Biochemist: What surface does this 73-residue minibinder cover on its target, a tetratricopeptide repeat protein from Kiloniella?

The target sequence, possibly a single domain, is: MKPFFASLLIFIAQIFCSPLQAADLDKGKTALIRGDYPAALTELTPLAEQGNATAQYYLGVMYKEGQGVAPDDALSHQWLTKSAVNGEAQAQMMLGMMYHFGSGVEENMDTARKWYQLAADQGLEEAQTVLVIIAE

The starting binder is: MSGEPREGETREEQRERLIREIKEDNGLLPYLRAERIEAGDEGNPSKASQLSDDIEKHIEHIVRKFEYLKEVL

A model of the two together, with the target as the first chain:
């Protein structure tokens, strides 16, 4: 027979992990809205490391703007790229702009259009409009 | 609207300002969208409607600044 306490410990760990992760994202977003950047980092960093595309986006913005951290364009780009690959439309829009204007990366309009298109395909209104403007 | 040239501003200074302002406006949209969802969940349709108007304004600002950048470039 397997030890009873080993099975209970696995069950308890599973219960306590899942609900707290969902609450942590909402806490991180609320902290950002309030301008409480240390609290935002505490909630968002572990989620971003776990692959949460929305948390990765907010971390990327925080490093770009120096919100609770020293500004770091390279780290911002790395987080924003992870977020965009994971399907966050806001990150796809921001990467589109970075390649469009050469911000932290070499300017590349073909790459910018691809990122804008991905964001626009998700219904992001600003990306849809930018694609119309730059097609003219 | 702040897309037009400012007194004493060079063409390159205008371009850099417009890019910065687009990034600022774009950075606000996720927060406004999240706040609108929260207002809807709280049963506050008046606040949700105001946030929708604010979001539309910021999108219009972004669009106009892209139009100015196209003309400057």
């Amino acid at each position: 027979m397997k030890p009873f306490f080993a099975s209970l410990l696995i069950f308890i760990a599973q219960i306590f992990c899942s609900p707290l992760q969902a609450a942590d994202l909402d806490k991180g977003k609320t902290a950002l809205i309030r301008g409480d950047y240390p609290a935002a980092l505490t909630e968002l960093t572990p989620l971003a490391e776990q692959g949460n595309a929305t948390a990765q986006y907010y971390l990327g913005v925080m490093y770009k703007e120096g919100q609770g951290v020293a500004p770091d364009d390279a780290l911002s780009h790395q987080w924003l790229t992870k977020s965009a690959v994971n399907g966050e439309a806001q990150a796809q829009m921001m990467l589109g702009m970075m390649y469009h204007f050469g911000s932290g990366v070499e300017e590349n309009m073909d790459t910018a259009r691809k990122w804008y298109q991905l964001a626009a395909d998700q219904g992001l209104e600003e990306a849809q409009t930018v694609l119309v403007i730059i097609a003219e | 609207m702040s897309g037009e040239p400012r007194e004493g501003e060079t063409r390159e200074e205008q371009r850099e300002r417009l890019i910065r302002e687009i990034k600022e406006d774009n950075g606000l949209l996720p927060y406004l969208r999240a706040e609108r969802i929260e207002a809807g969940d709280e049963g506050n349709p008046s606040k949700a409607s105001q946030l929708s108007d604010d979001i539309e304004k910021h999108i219009e600002h972004i669009v106009r600044k892209f139009e100015y950048l196209k003309e400057v470039l």

Structural biologist: Its two helices cover a mostly helical surface. The target offers a largely hydrophobic patch around M97, F101, V130 and I133, acidic side chains at E125, E126 and E136, and an aromatic area at Y57 and Y58. All the structures and binding outcomes here come from computation, and none has been measured.

Biochemist: In the binder's second helix, F66 rests against the target's M97, H100, F101 and V130. What does F66L do?

Structural biologist: It is predicted to destabilize the complex, and no reliable binding arrangement emerges. Leucine is still hydrophobic, but probably fills this patch less completely than the broad aromatic ring.

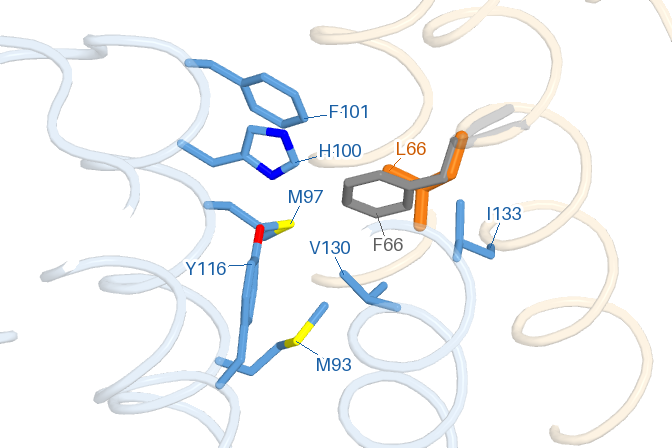
F66L laid onto the earlier pose, with the old side chain gray, the new one orange, and target residues including M97, H100, F101 and V130 blue. Dashes in these pictures mark polar contacts in a single prediction; a bond that most other predictions lack is treated as absent in the text.

Biochemist: A turn along, the binder's L69 also touches target F101. What about L69K?

Structural biologist: That variant is predicted to bind more weakly than the start, and its placement is uncertain. Lysine likely puts a charge where the target's ring favors a nonpolar neighbor.

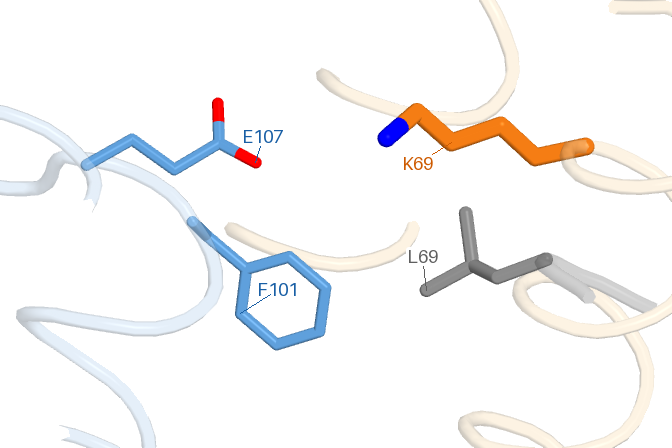
L69K with target residues F101 and E107.

Biochemist: R33, in the binder's first helix, forms a salt bridge with target E126. How does R33V fare?

Structural biologist: It is predicted to diminish binding sharply. The new contacts cannot be trusted, but valine is short and uncharged, so losing the salt bridge is a plausible cause.

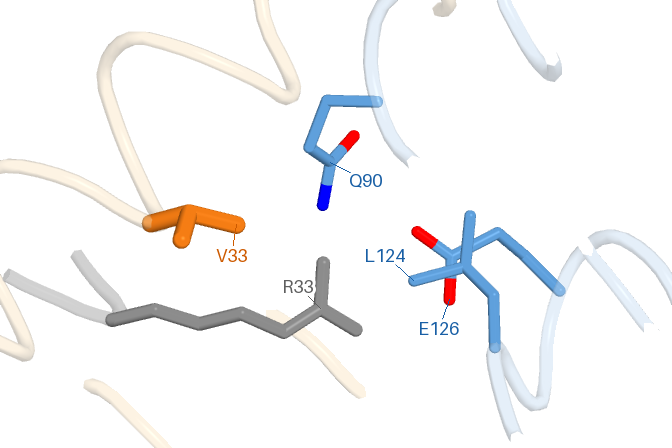
R33V with target residues Q90, L124 and E126.

Biochemist: And I59F, where the second helix lies against the target's E125 and E126?

Structural biologist: The substitution is computed to be unfavorable, so the start remains the running best. No clear pose emerges; perhaps a rigid ring is too bulky for the space isoleucine occupies.

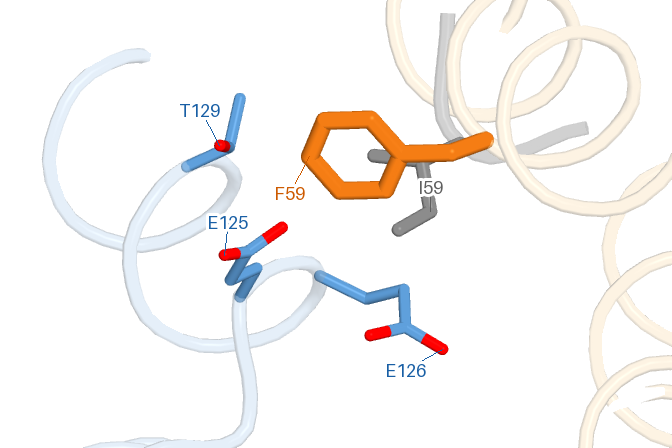
I59F with target residues E125, E126 and T129.

Biochemist: D41, in the binder's first helix, has no consistent contact with the target. What happens with D41R?

Structural biologist: It is predicted to boost binding and joins the running best. Arginine finds no regular partner either, so contacts don't explain the gain. Replacing a negative charge with a positive one may suit this acidic target from a distance.

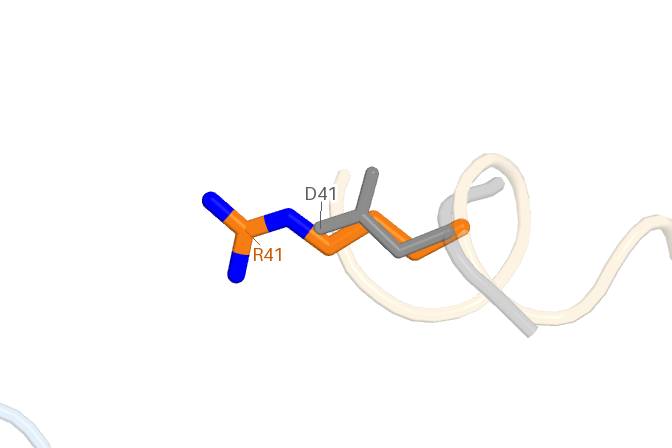
D41R, with no target residue near enough to be drawn.

Biochemist: In that design, V63 on the second helix touches the target's T129 and I133. What does V63L give?

Structural biologist: The variant is predicted to bind much more weakly, with no dependable pose. Leucine is longer and branches farther from the backbone, which may crowd the target helix.

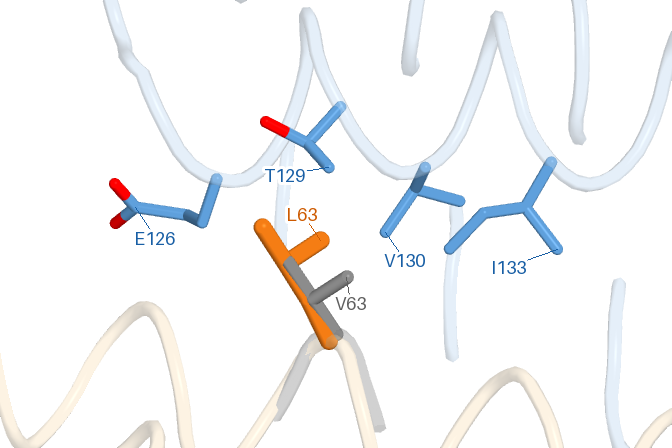
V63L laid onto the earlier pose, with target residues E126, T129, V130 and I133.

Biochemist: Returning to the binder's salt bridge with target E126, what about R33G?

Structural biologist: This is computed to be strongly unfavorable, leaving the binder's position unresolved. Glycine can loosen a helix, but since valine also fares badly, the simpler inference is that arginine's reach and charge matter.

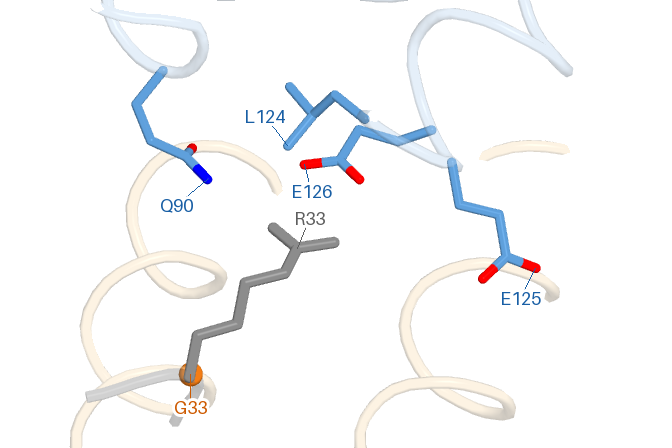
R33G laid onto the earlier pose, with target residues Q90, L124, E125 and E126.

Biochemist: E67, on the binder's second helix, leans on target I133. How does E67R compare with the running best?

Structural biologist: It is predicted to stabilize the complex greatly, and is carried forward with D41R. Arginine keeps the I133 contact and adds a salt bridge to target E136, which likely drives the gain. Nearby, binder F66 loses a contact with target I133, binder K70 stops packing against E136, and binder E71 now sits near that same acidic residue.

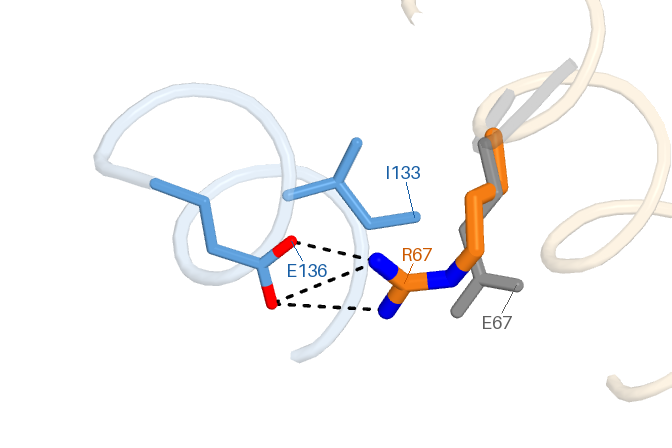
E67R with target residues I133 and E136.

Biochemist: The binder's V63 now touches just T129 on the target. What does V63E do?

Structural biologist: This variant is predicted to bind more tightly and becomes the running best. Glutamate keeps the T129 contact and adds no other, so the reason is unclear. Unlike leucine, it has a polar tip that could turn toward water or toward the binder's own R67, a helical turn away.

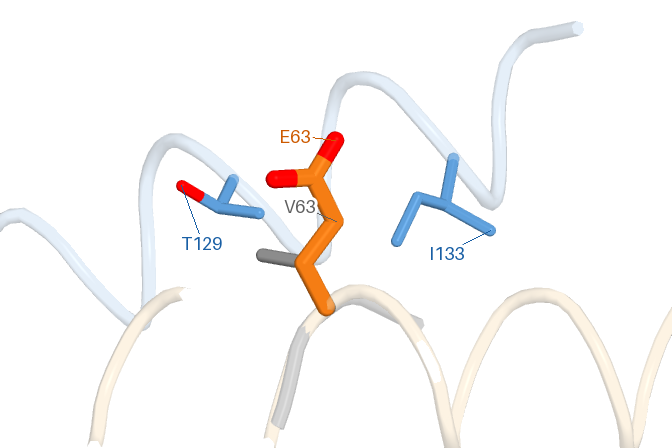
V63E with target residues T129 and I133.

Biochemist: L29, in the binder's first helix, nestles against target E126. What about L29K?

Structural biologist: It is predicted to diminish binding severely, and no convincing pose remains. An acidic neighbor does not guarantee a useful salt bridge. Leucine may be supplying a close fit against the nonpolar stem of E126 that lysine cannot match.

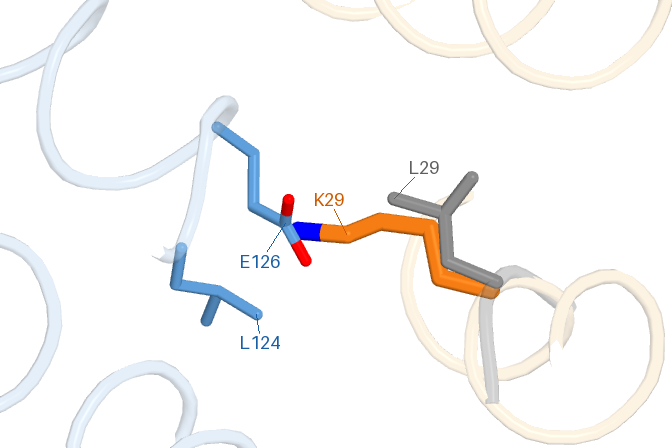
L29K laid onto the earlier pose, with target residues L124 and E126.

Biochemist: And L29Y, at that same contact with target E126?

Structural biologist: Tyrosine is also computed to be highly unfavorable, again without a trustworthy placement. Taken with lysine, this suggests that the site prefers a moderately sized nonpolar side chain, and leucine stays.

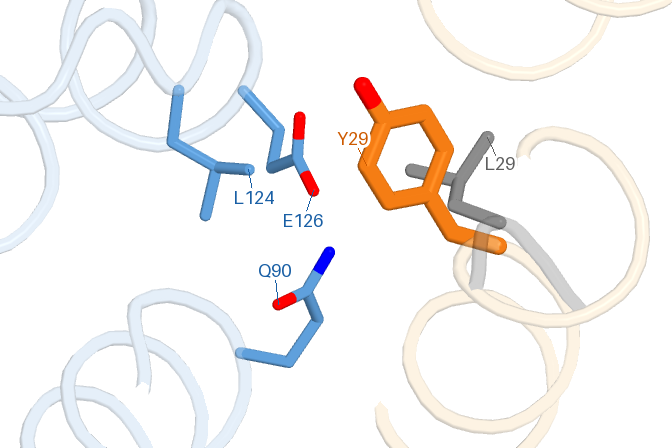
L29Y laid onto the earlier pose, with target residues Q90, L124 and E126.

Biochemist: In the running best, Y31 on the first helix meets the target's I33 and Y58. What follows from Y31R?

Structural biologist: The substitution is predicted to destabilize the complex greatly. The binder adopts a different pose, in which arginine has no lasting target contact. The tyrosine ring probably helps anchor this part of the helix through hydrophobic and aromatic packing.

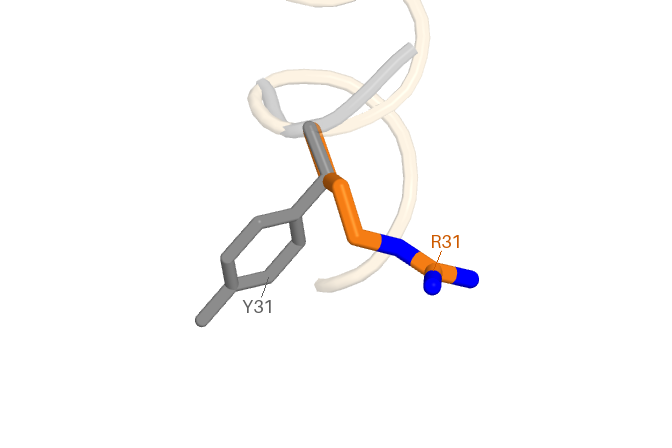
Y31R with the old binder laid onto the new pose, and no target residue near enough to be drawn.

Biochemist: E71, near the end of the binder's second helix, sits close to the like-charged target E136. What does E71R change?

Structural biologist: It is predicted to leave binding about the same, and is not kept. The like-charge pairing disappears, but arginine gains no steady partner. Any repulsion there is probably mild.

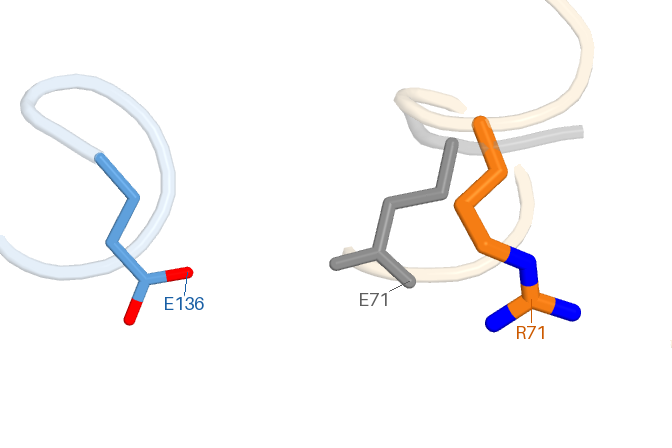
E71R with target residue E136.

Biochemist: I19, in the binder's first helix, presses against target F101. How does I19S fare?

Structural biologist: That variant is predicted to bind far more weakly. Serine only grazes target M94. Elsewhere, binder Y31 loses target I33, binder I59 loses target E126, and binder K23 is no longer near target K64. A small polar side chain presumably cannot cover F101, and the loss seems to spread across the interface.

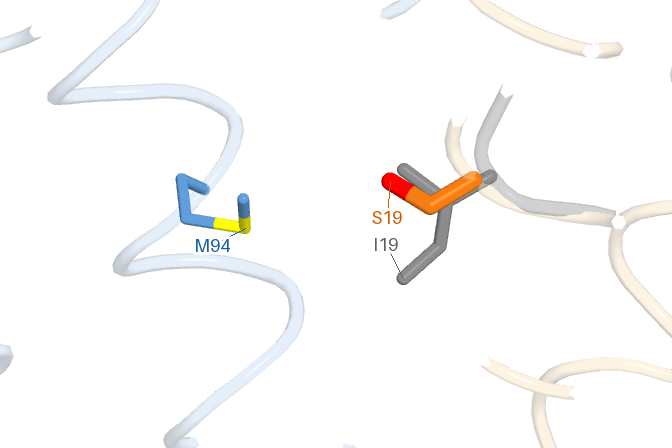
I19S with the old binder laid onto the new pose, showing target residue M94.

Biochemist: The binder's E63 lies against target T129. What about E63F?

Structural biologist: It is computed to be very unfavorable, with no well-defined pose. As with leucine, added hydrophobic bulk seems to fit poorly here, whereas compact valine and flexible, polar glutamate are accommodated.

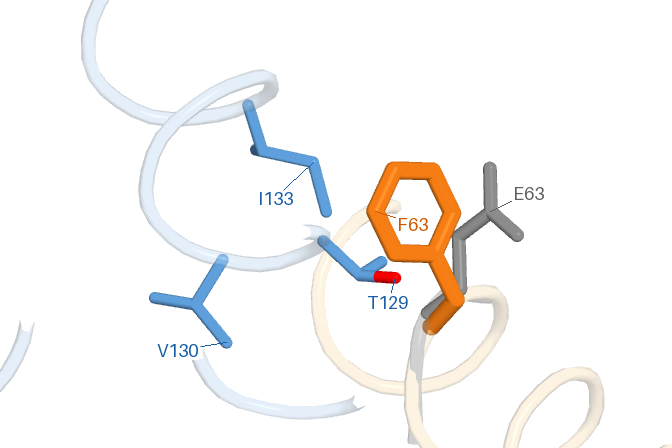
E63F laid onto the earlier pose, with target residues T129, V130 and I133.

Biochemist: P30, in the binder's first helix, contacts the target's Y57 and Q90. What does P30Q do?

Structural biologist: It is predicted to diminish binding steeply. The binder sits differently, with glutamine just brushing target M109. Proline's compact ring may both fit against Y57 and shape the backbone that positions its neighbors.

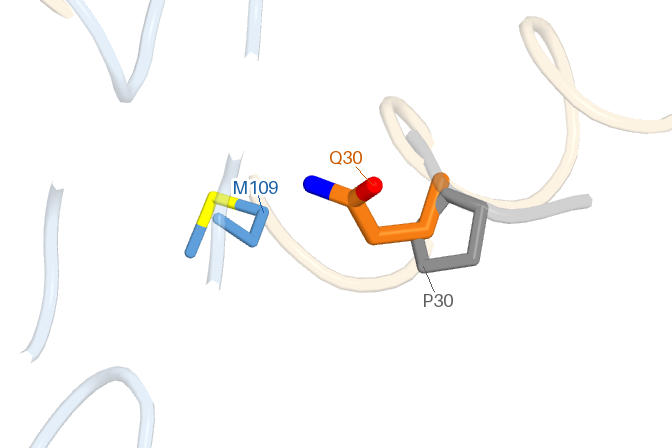
P30Q with the old binder laid onto the new pose, showing target residue M109.

Biochemist: Which design ranks highest overall?

Structural biologist: D41R+E67R+V63E, which is predicted to bind far more tightly than the start, with a confidently modelled interface.

Its sequence is: MSGEPREGETREEQRERLIREIKEDNGLLPYLRAERIEAGREGNPSKASQLSDDIEKHIEHIERKFRYLKEVL

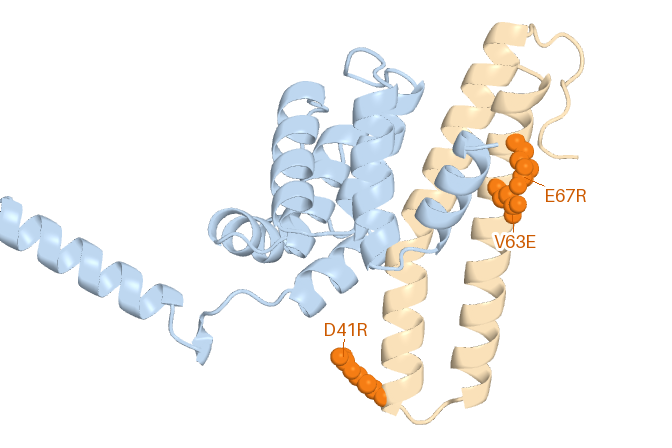
The whole final complex, with the target pale blue, the binder pale orange and the side chains of D41R+E67R+V63E as orange spheres.

Biochemist: So what does this target want from a binder?

Structural biologist: The predictions favor hydrophobic cover around target F101, supplied by the binder's I19, L69 and aromatic F66. They also favor keeping the binder's L29, P30 and Y31 on the first helix, and isoleucine over phenylalanine at position 59.

For charge, they favor arginines at binder positions 33 and 67, paired with target E126 and E136 respectively. Arginine is also preferred at binder position 41, without a steady contact, and glutamate at 63, at least alongside R67. Reversing the charge at 71 makes little difference.

They argue against shrinking the binder's hydrophobic anchors, replacing them with polar or charged side chains, or removing R33. Larger hydrophobic residues at binder position 63 and tyrosine at 29 are disfavored too. Positive charge appears useful against this acidic target only where it leaves the nonpolar packing largely intact.